The target is the DUF4298 domain-containing protein from Peptostreptococcus russellii.

Target sequence: MKIRNEKYEEQLARVIHMEEICDRVIEALLSKEDVYKNLKILKSQIQELKAYYEGPDWLEDFDADRRELFPKDLKRGILAEDTLYNLLYDVDKVLRIKGK

Starting binder: SSEEIRMVALDTALRILDAMGLGGIDKDELKKLLEESGGKDVNVEKILDELMSKYIEKEKANPEEDETEEEIEEQAKVFREELSKYFLAFVKN

Here is the predicted structure of the unmutated complex.
């Protein structure tokens, strides 16, 4: 394993955290009641996810995954090319459609 | 390894605190605070109580236009769940 110190730990922690946020957002989008309210509760988490995807970190972790640097059993579906794009598109659709 | 698990947990906790707007706590300070808990759940809960109170107070002082006190408290519950997981991972490994 190459460079398993602070950088690797940071990338691993970041992916684990973003996966948990992704799961919470998916759960909110699939809720039977008041999807808009549930997404509002997650506003900070959604902003974290947007910053991650739109900044350099996602690409850095995507590249690490392609190089097989993460453990094989790590949940990392967010590093698929379109997963976060599609998720955030669905979130924005709900938040923009809200009756203003 | 246990040390790897501890450092990942610490780094994740710091990221969450930063997202809460409480990122003034440095890594060594948080590490010391968690170590002083002695691994006891009741002490970890006291740390979380204080952090959630700071978050709620900050958000109530500057609420977004359509944000209610109930929503702020529910947001705090999400953060508490996230932090609790990593605080416990740190102190129990």
């Amino acid at each position: 394993m190459k460079i398993r110190n602070e950088k690797y730990e940071e990338q691993l922690a970041r992916v684990i955290h973003m996966e948990e946020i992704c799961d919470r957002v998916i759960e909110a989008l699939l809720s039977k009641e008041d999807v808009y309210k549930n997404l509002k509760i997650l506003k900070s988490q959604i902003q974290e996810l947007k910053a991650y995807y739109e900044g350099p970190d996602w690409l850095e972790d995507f590249d690490a995954d392609r190089r097989e640097l993460f453990p094989k059993d790590l949940k990392r579906g967010i590093l698929a090319e379109d997963t976060l794009y599609n998720l955030l598109y669905d979130v924005d659709k709900v938040l923009r459609i809200k009756g203003k | 390894s246990s040390e790897e698990i501890r450092m990942v947990a610490l780094d994740t906790a710091l990221r969450i605190l930063d997202a809460m707007g409480l990122g003034g706590i440095d890594k060594d300070e948080l590490k010391k605070l968690l170590e002083e808990s002695g691994g006891k759940d009741v002490n970890v809960e006291k740390i979380l109580d204080e952090l959630m109170s700071k978050y709620i107070e900050k958000e109530k002082a500057n609420p977004e236009e359509d944000e209610t006190e109930e929503e702020i408290e529910e947001q705090a519950k999400v953060f508490r769940e996230e932090l609790s997981k990593y605080f416990l991972a740190f102190v129990k490994n």

Every structure and binding effect here is computed rather than measured.

## Variant 1: E82K+K85I

Problem: Would E82K+K85I make a stronger or a weaker candidate?

Solution: Much weaker, the model predicts, and no reliable complex emerges. In the starting design, binder E82 and K85 on helix 4 form salt bridges with target R24 and E20, respectively. One mutation reverses a charge and the other removes one, but their effects can't be separated. The starting design remains the parent.

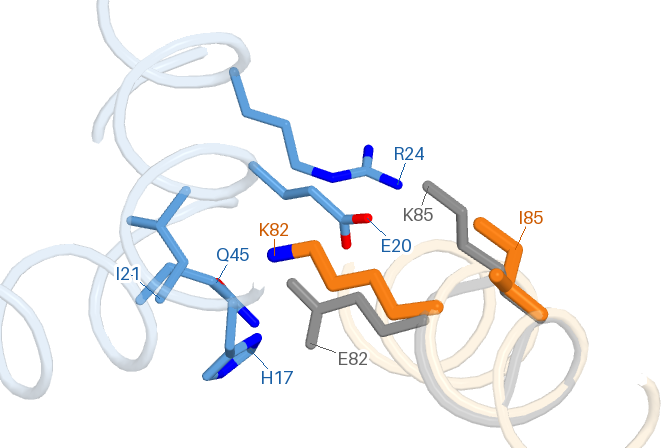
E82K+K85I overlaid on the parent's pose near target E20 and R24, with old side chains gray, new ones orange and target residues blue. In every panel, a dashed line is a polar contact in that particular model; a bond that most other predictions lack is treated as absent in the text.

## Variant 2: F79H

Problem: Should F79H be considered a gain-of-binding variant?

Solution: Yes, it gains predicted binding. Binder F79, on helix 4, merely rests against target S44, whereas histidine hydrogen-bonds to S44 and Q45. A polar ring probably suits this polar patch better. This variant becomes the parent.

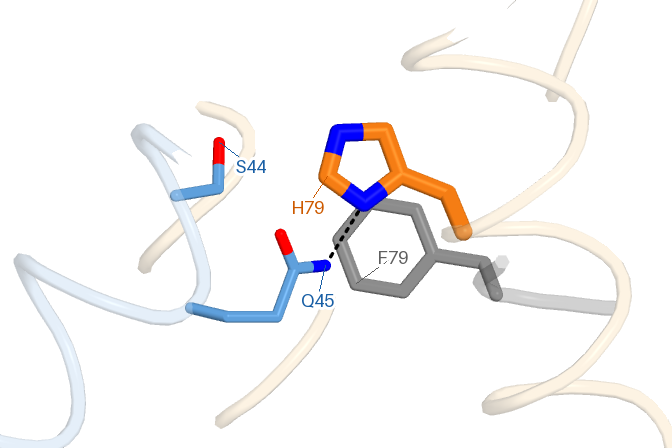
F79H beside target S44 and Q45.

## Variant 3: E71P

Problem: Does E71P damage binding?

Solution: It does; predicted binding suffers badly, and the binder can't be placed with confidence. Binder E71 forms a salt bridge with target K40. Proline removes that charge and may also distort helix 4.

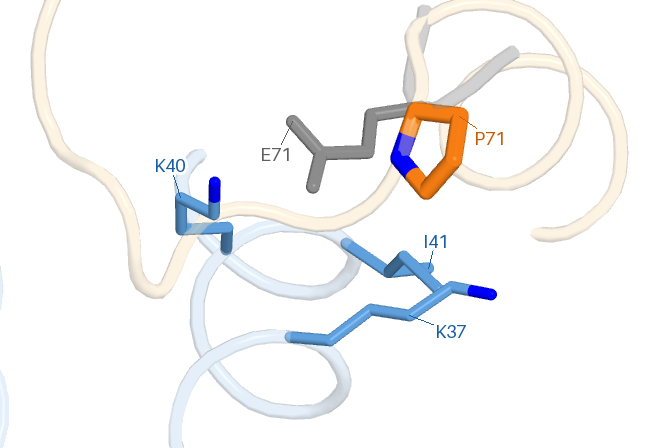
E71P overlaid on the parent's pose near target K37, K40 and I41.

## Variant 4: H79R

Problem: Is the H79R variant a stronger binder?

Solution: Yes, it is predicted to be stronger. Arginine keeps the hydrogen bond to target S44, lies against Q45 instead of hydrogen-bonding to it, and adds a salt bridge to E48. Its length and positive charge likely make the difference. H79R is carried forward.

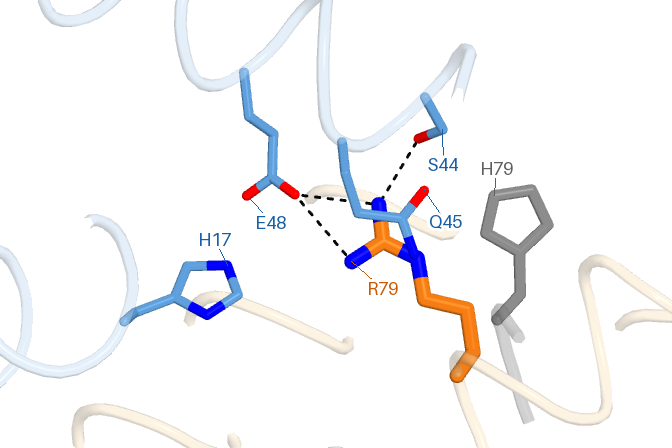
H79R with target S44, Q45 and E48.

## Variant 5: A19G

Problem: In which direction does A19G shift affinity?

Solution: Downward; predicted affinity drops. Binder A19, on helix 1, sits against target E48, while glycine only grazes S44 and Q47. Losing the methyl group probably costs both packing and helix stability.

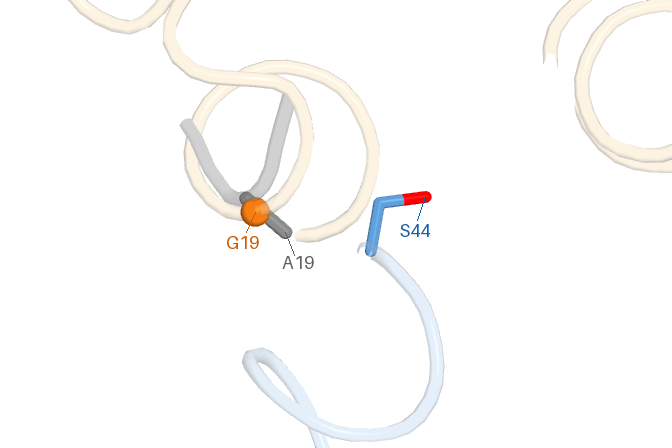
A19G near target S44, with the parent overlaid on the new pose.

## Variant 6: E81A

Problem: Quick sanity check on E81A: gain, loss, or wash?

Solution: A predicted loss. Binder E81, on helix 4, forms a salt bridge with target R24, and alanine makes no lasting contact. The negative charge appears to matter here.

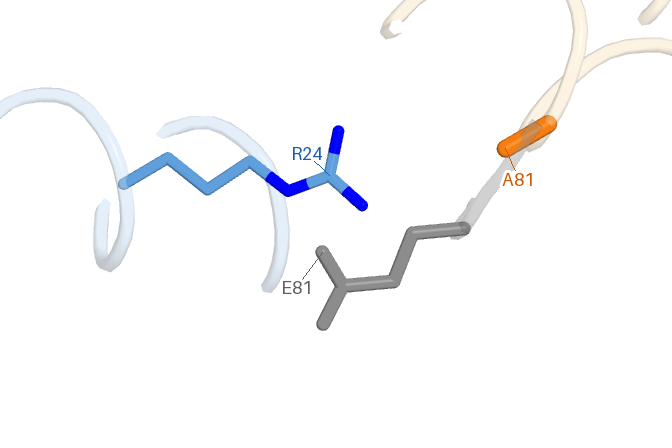
E81A opposite target R24.

## Variant 7: Q75W

Problem: Would Q75W make a stronger or a weaker candidate?

Solution: Far weaker, it seems, with no dependable binding mode predicted. Binder Q75, on helix 4, hydrogen-bonds to the backbone of target K40 and nestles against I41. Tryptophan is probably too bulky to fit so close to the target's main chain.

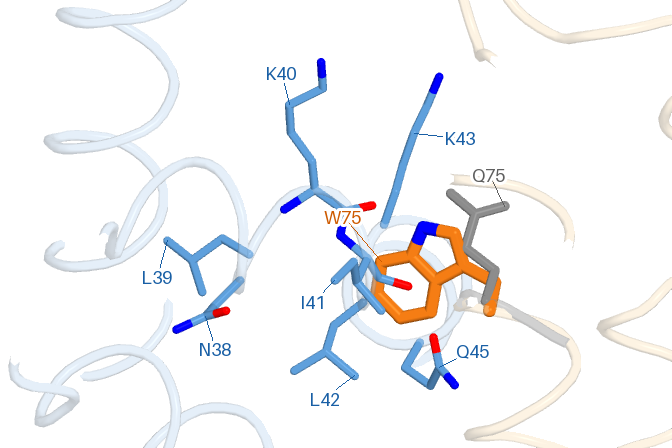
Q75W overlaid on the parent's pose near target K40 and I41.

## Variant 8: K85P

Problem: Does K85P count as a gain-of-binding variant?

Solution: No, it loses predicted binding. In this parent, binder K85 only brushes target E20, and proline has no consistent partner. So faint a contact hardly explains the loss; proline may instead be disrupting helix 4.

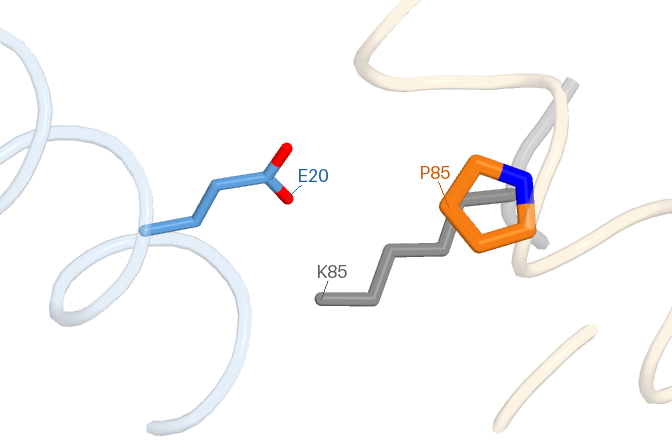
K85P near target E20.

## Variant 9: I16Q

Problem: Assess whether I16Q damages binding.

Solution: It does, severely, in the prediction. Binder I16, on helix 1, presses against target H17, while glutamine only skims H17 and E48. The binder repositions, and its V8 loses contact with target A13. Hydrophobic packing at position 16 seems to help seat the helix.

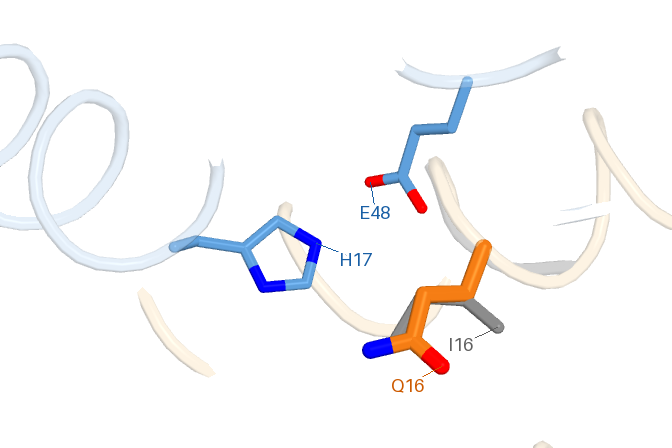
I16Q near target H17 and E48, with the parent overlaid on the new pose.

## Variant 10: T12G

Problem: Is the T12G variant a stronger binder?

Solution: No, it is modelled as weaker. Binder T12, on helix 1, also leans on target H17. Glycine has no side chain to maintain that contact and may loosen the helix.

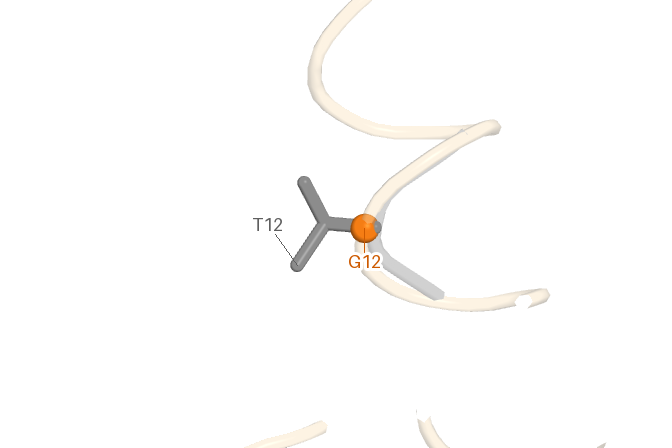
T12G with the parent overlaid on the new pose and no target residue close enough to draw.

## Variant 11: E82H

Problem: Which way does E82H move affinity?

Solution: Sharply downward, by prediction, leaving no trustworthy complex. Binder E82 forms a salt bridge with target R24 and a hydrogen bond with Q45. Histidine lacks the negative charge, which suggests that this acid is an anchor, consistent with the result for E82K+K85I.

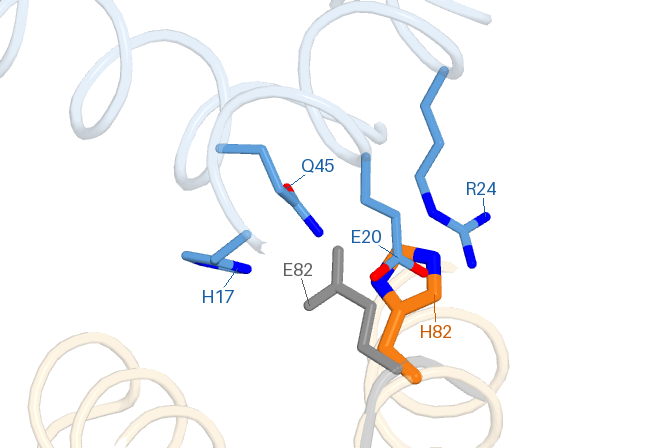
E82H overlaid on the parent's pose near target R24 and Q45.

## Variant 12: E4D

Problem: Is E4D a gain, a loss, or a wash?

Solution: A computed loss. Binder E4, early in helix 1, lightly touches target R4 and Y8. The shorter aspartate sits near target E9, where repulsion is possible. The parent's contacts are weak, so this explanation is tentative.

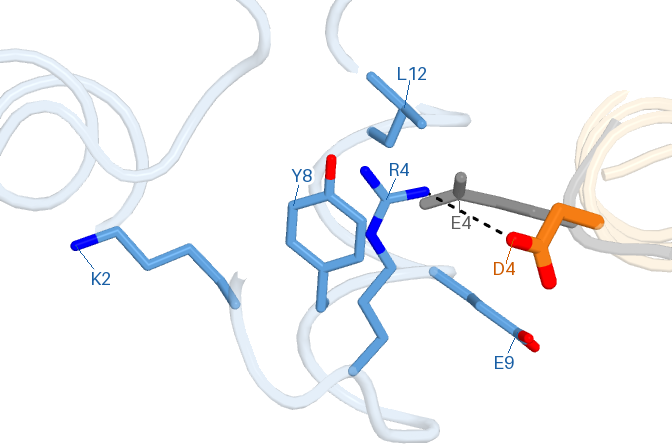
E4D among target R4, Y8 and E9.

## Variant 13: T12H

Problem: Would T12H make a stronger or a weaker candidate?

Solution: Much weaker, according to the model. Threonine contacts target H17, and histidine extends this to A13 and R14, but binder V8 loses its hold on target A13. The ring may be too large for the space, despite touching more of the target.

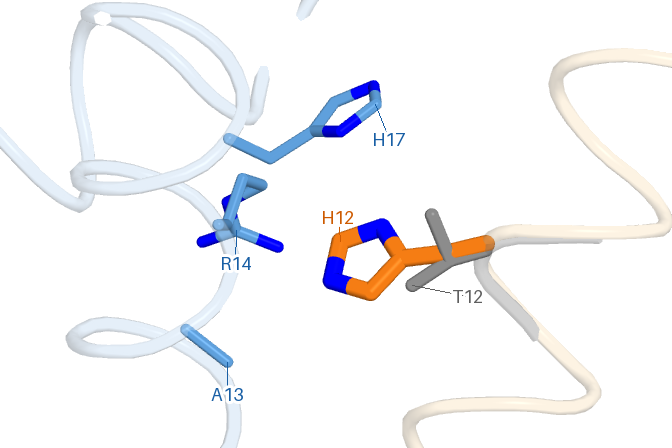
T12H against target A13, R14 and H17, with the parent overlaid on the new pose.

## Variant 14: E64D

Problem: Should E64D be considered a gain-of-binding variant?

Solution: Yes, predicted binding improves. Either acid at this binder loop position forms a salt bridge with target K43, so the contacts don't readily explain the gain. The shorter side chain may hold the pairing with less flexibility. E64D joins the parent.

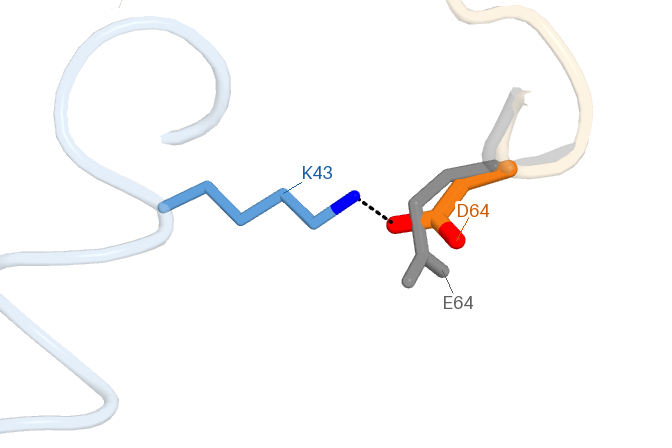
E64D beside target K43, with the parent overlaid on the new pose.

## Variant 15: D11Y+T12N

Problem: Does D11Y+T12N damage binding?

Solution: It doesn't; predicted binding improves. On helix 1, binder D11 has no stable partner, whereas tyrosine hydrogen-bonds to target E6 and lies along E9 and E10. Asparagine keeps threonine's contact with target H17 and adds packing and a backbone hydrogen bond at A13.

The binder also settles differently, with its E4 pairing with target R4 and its M7 meeting target E9. Tyrosine plausibly suits the acidic patch better than aspartate, and asparagine may fit where histidine crowds, but neither is tested alone. Both are carried forward.

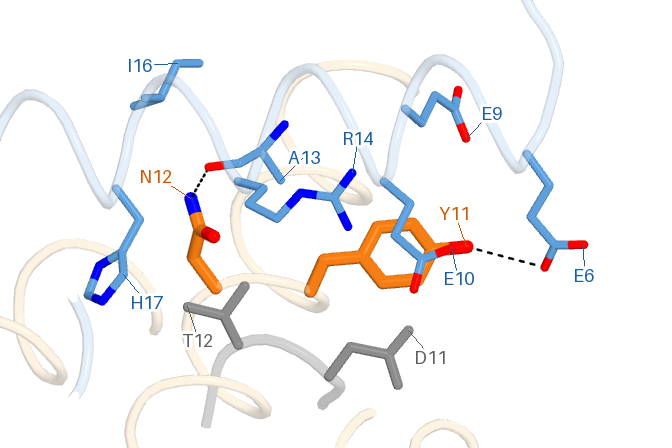
D11Y+T12N with target E6, E9, E10, A13 and H17.

## Variant 16: D66S+R79G

Problem: Is the D66S+R79G variant a stronger binder?

Solution: No, it is expected to be weaker. In the binder loop, serine keeps D66's backbone hydrogen bond to target K40 but drops the one to Y36. Glycine gives up R79's bonds to target S44 and E48 and scarcely reaches Q45. Earlier results make position 79 a suspect, though this pair can't establish that.

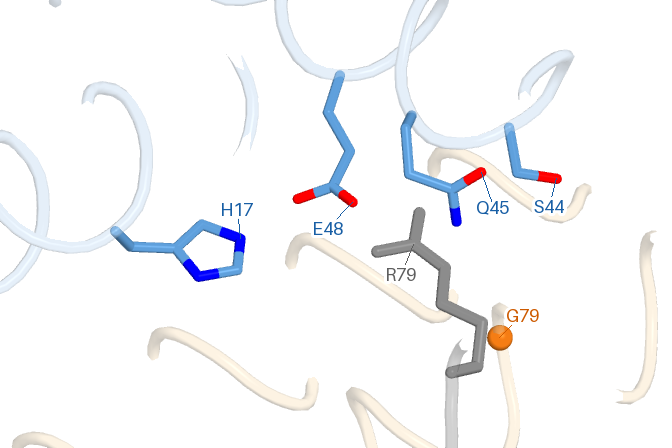
The R79G mutation near target S44, Q45 and E48.

## Variant 17: D66V

Problem: In which direction does D66V shift affinity?

Solution: Neither; predicted affinity is about unchanged. Valine loses the hydrogen bonds from binder D66 to target Y36 and K40, and binder D64 no longer pairs with target K43. These loop contacts appear dispensable here, which points further toward R79G in the previous variant. The parent keeps D66.

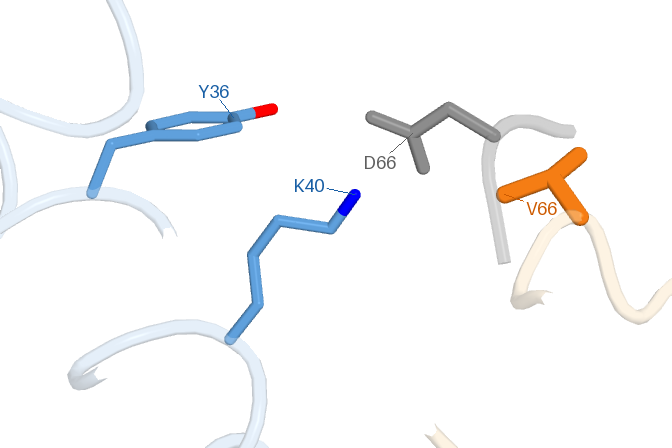
D66V near target Y36 and K40.

## Variant 18: E81D

Problem: Quick check on E81D: gain, loss, or wash?

Solution: A predicted wash. Aspartate preserves the salt bridge to target R24. Together with E81A, this suggests that charge matters more than length at binder position 81. The parent keeps E81.

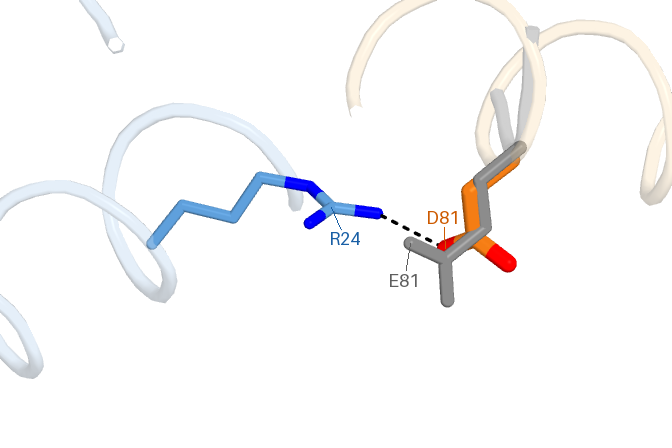
E81D opposite target R24.

## What the target wants

The best design is variant 15, which differs from the start by D11Y+T12N+E64D+F79R and is predicted to bind far better, with a confidently modelled interface.

Final binder: SSEEIRMVALYNALRILDAMGLGGIDKDELKKLLEESGGKDVNVEKILDELMSKYIEKEKANPDEDETEEEIEEQAKVRREELSKYFLAFVKN

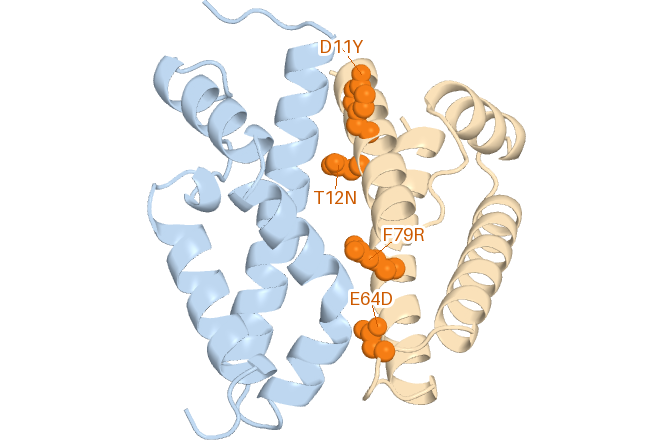
The final complex, with the target pale blue, the binder pale orange and side chains that differ from the start as orange spheres.

On binder helix 4, the predictions favor complementary charges and polar contacts: glutamate at 71 for target K40, either acid at 81 and glutamate at 82 for target R24, and arginine at 79 for target S44, Q45 and E48. Glutamine at 75 fits against the target's backbone.

On helix 1, they favor hydrophobic I16 and a modestly sized residue at 12 against target H17, small A19 against target E48, and glutamate over aspartate at 4. Y11 and N12 are favored as a pair, reaching from target E6 to H17. In the loop, aspartate is preferred at 64, while 66 tolerates valine.

The predictions argue against removing the acids that face target R24, placing bulky rings at 12 or 75, swapping I16 for glutamine, and putting glycine or proline into the contacting helices.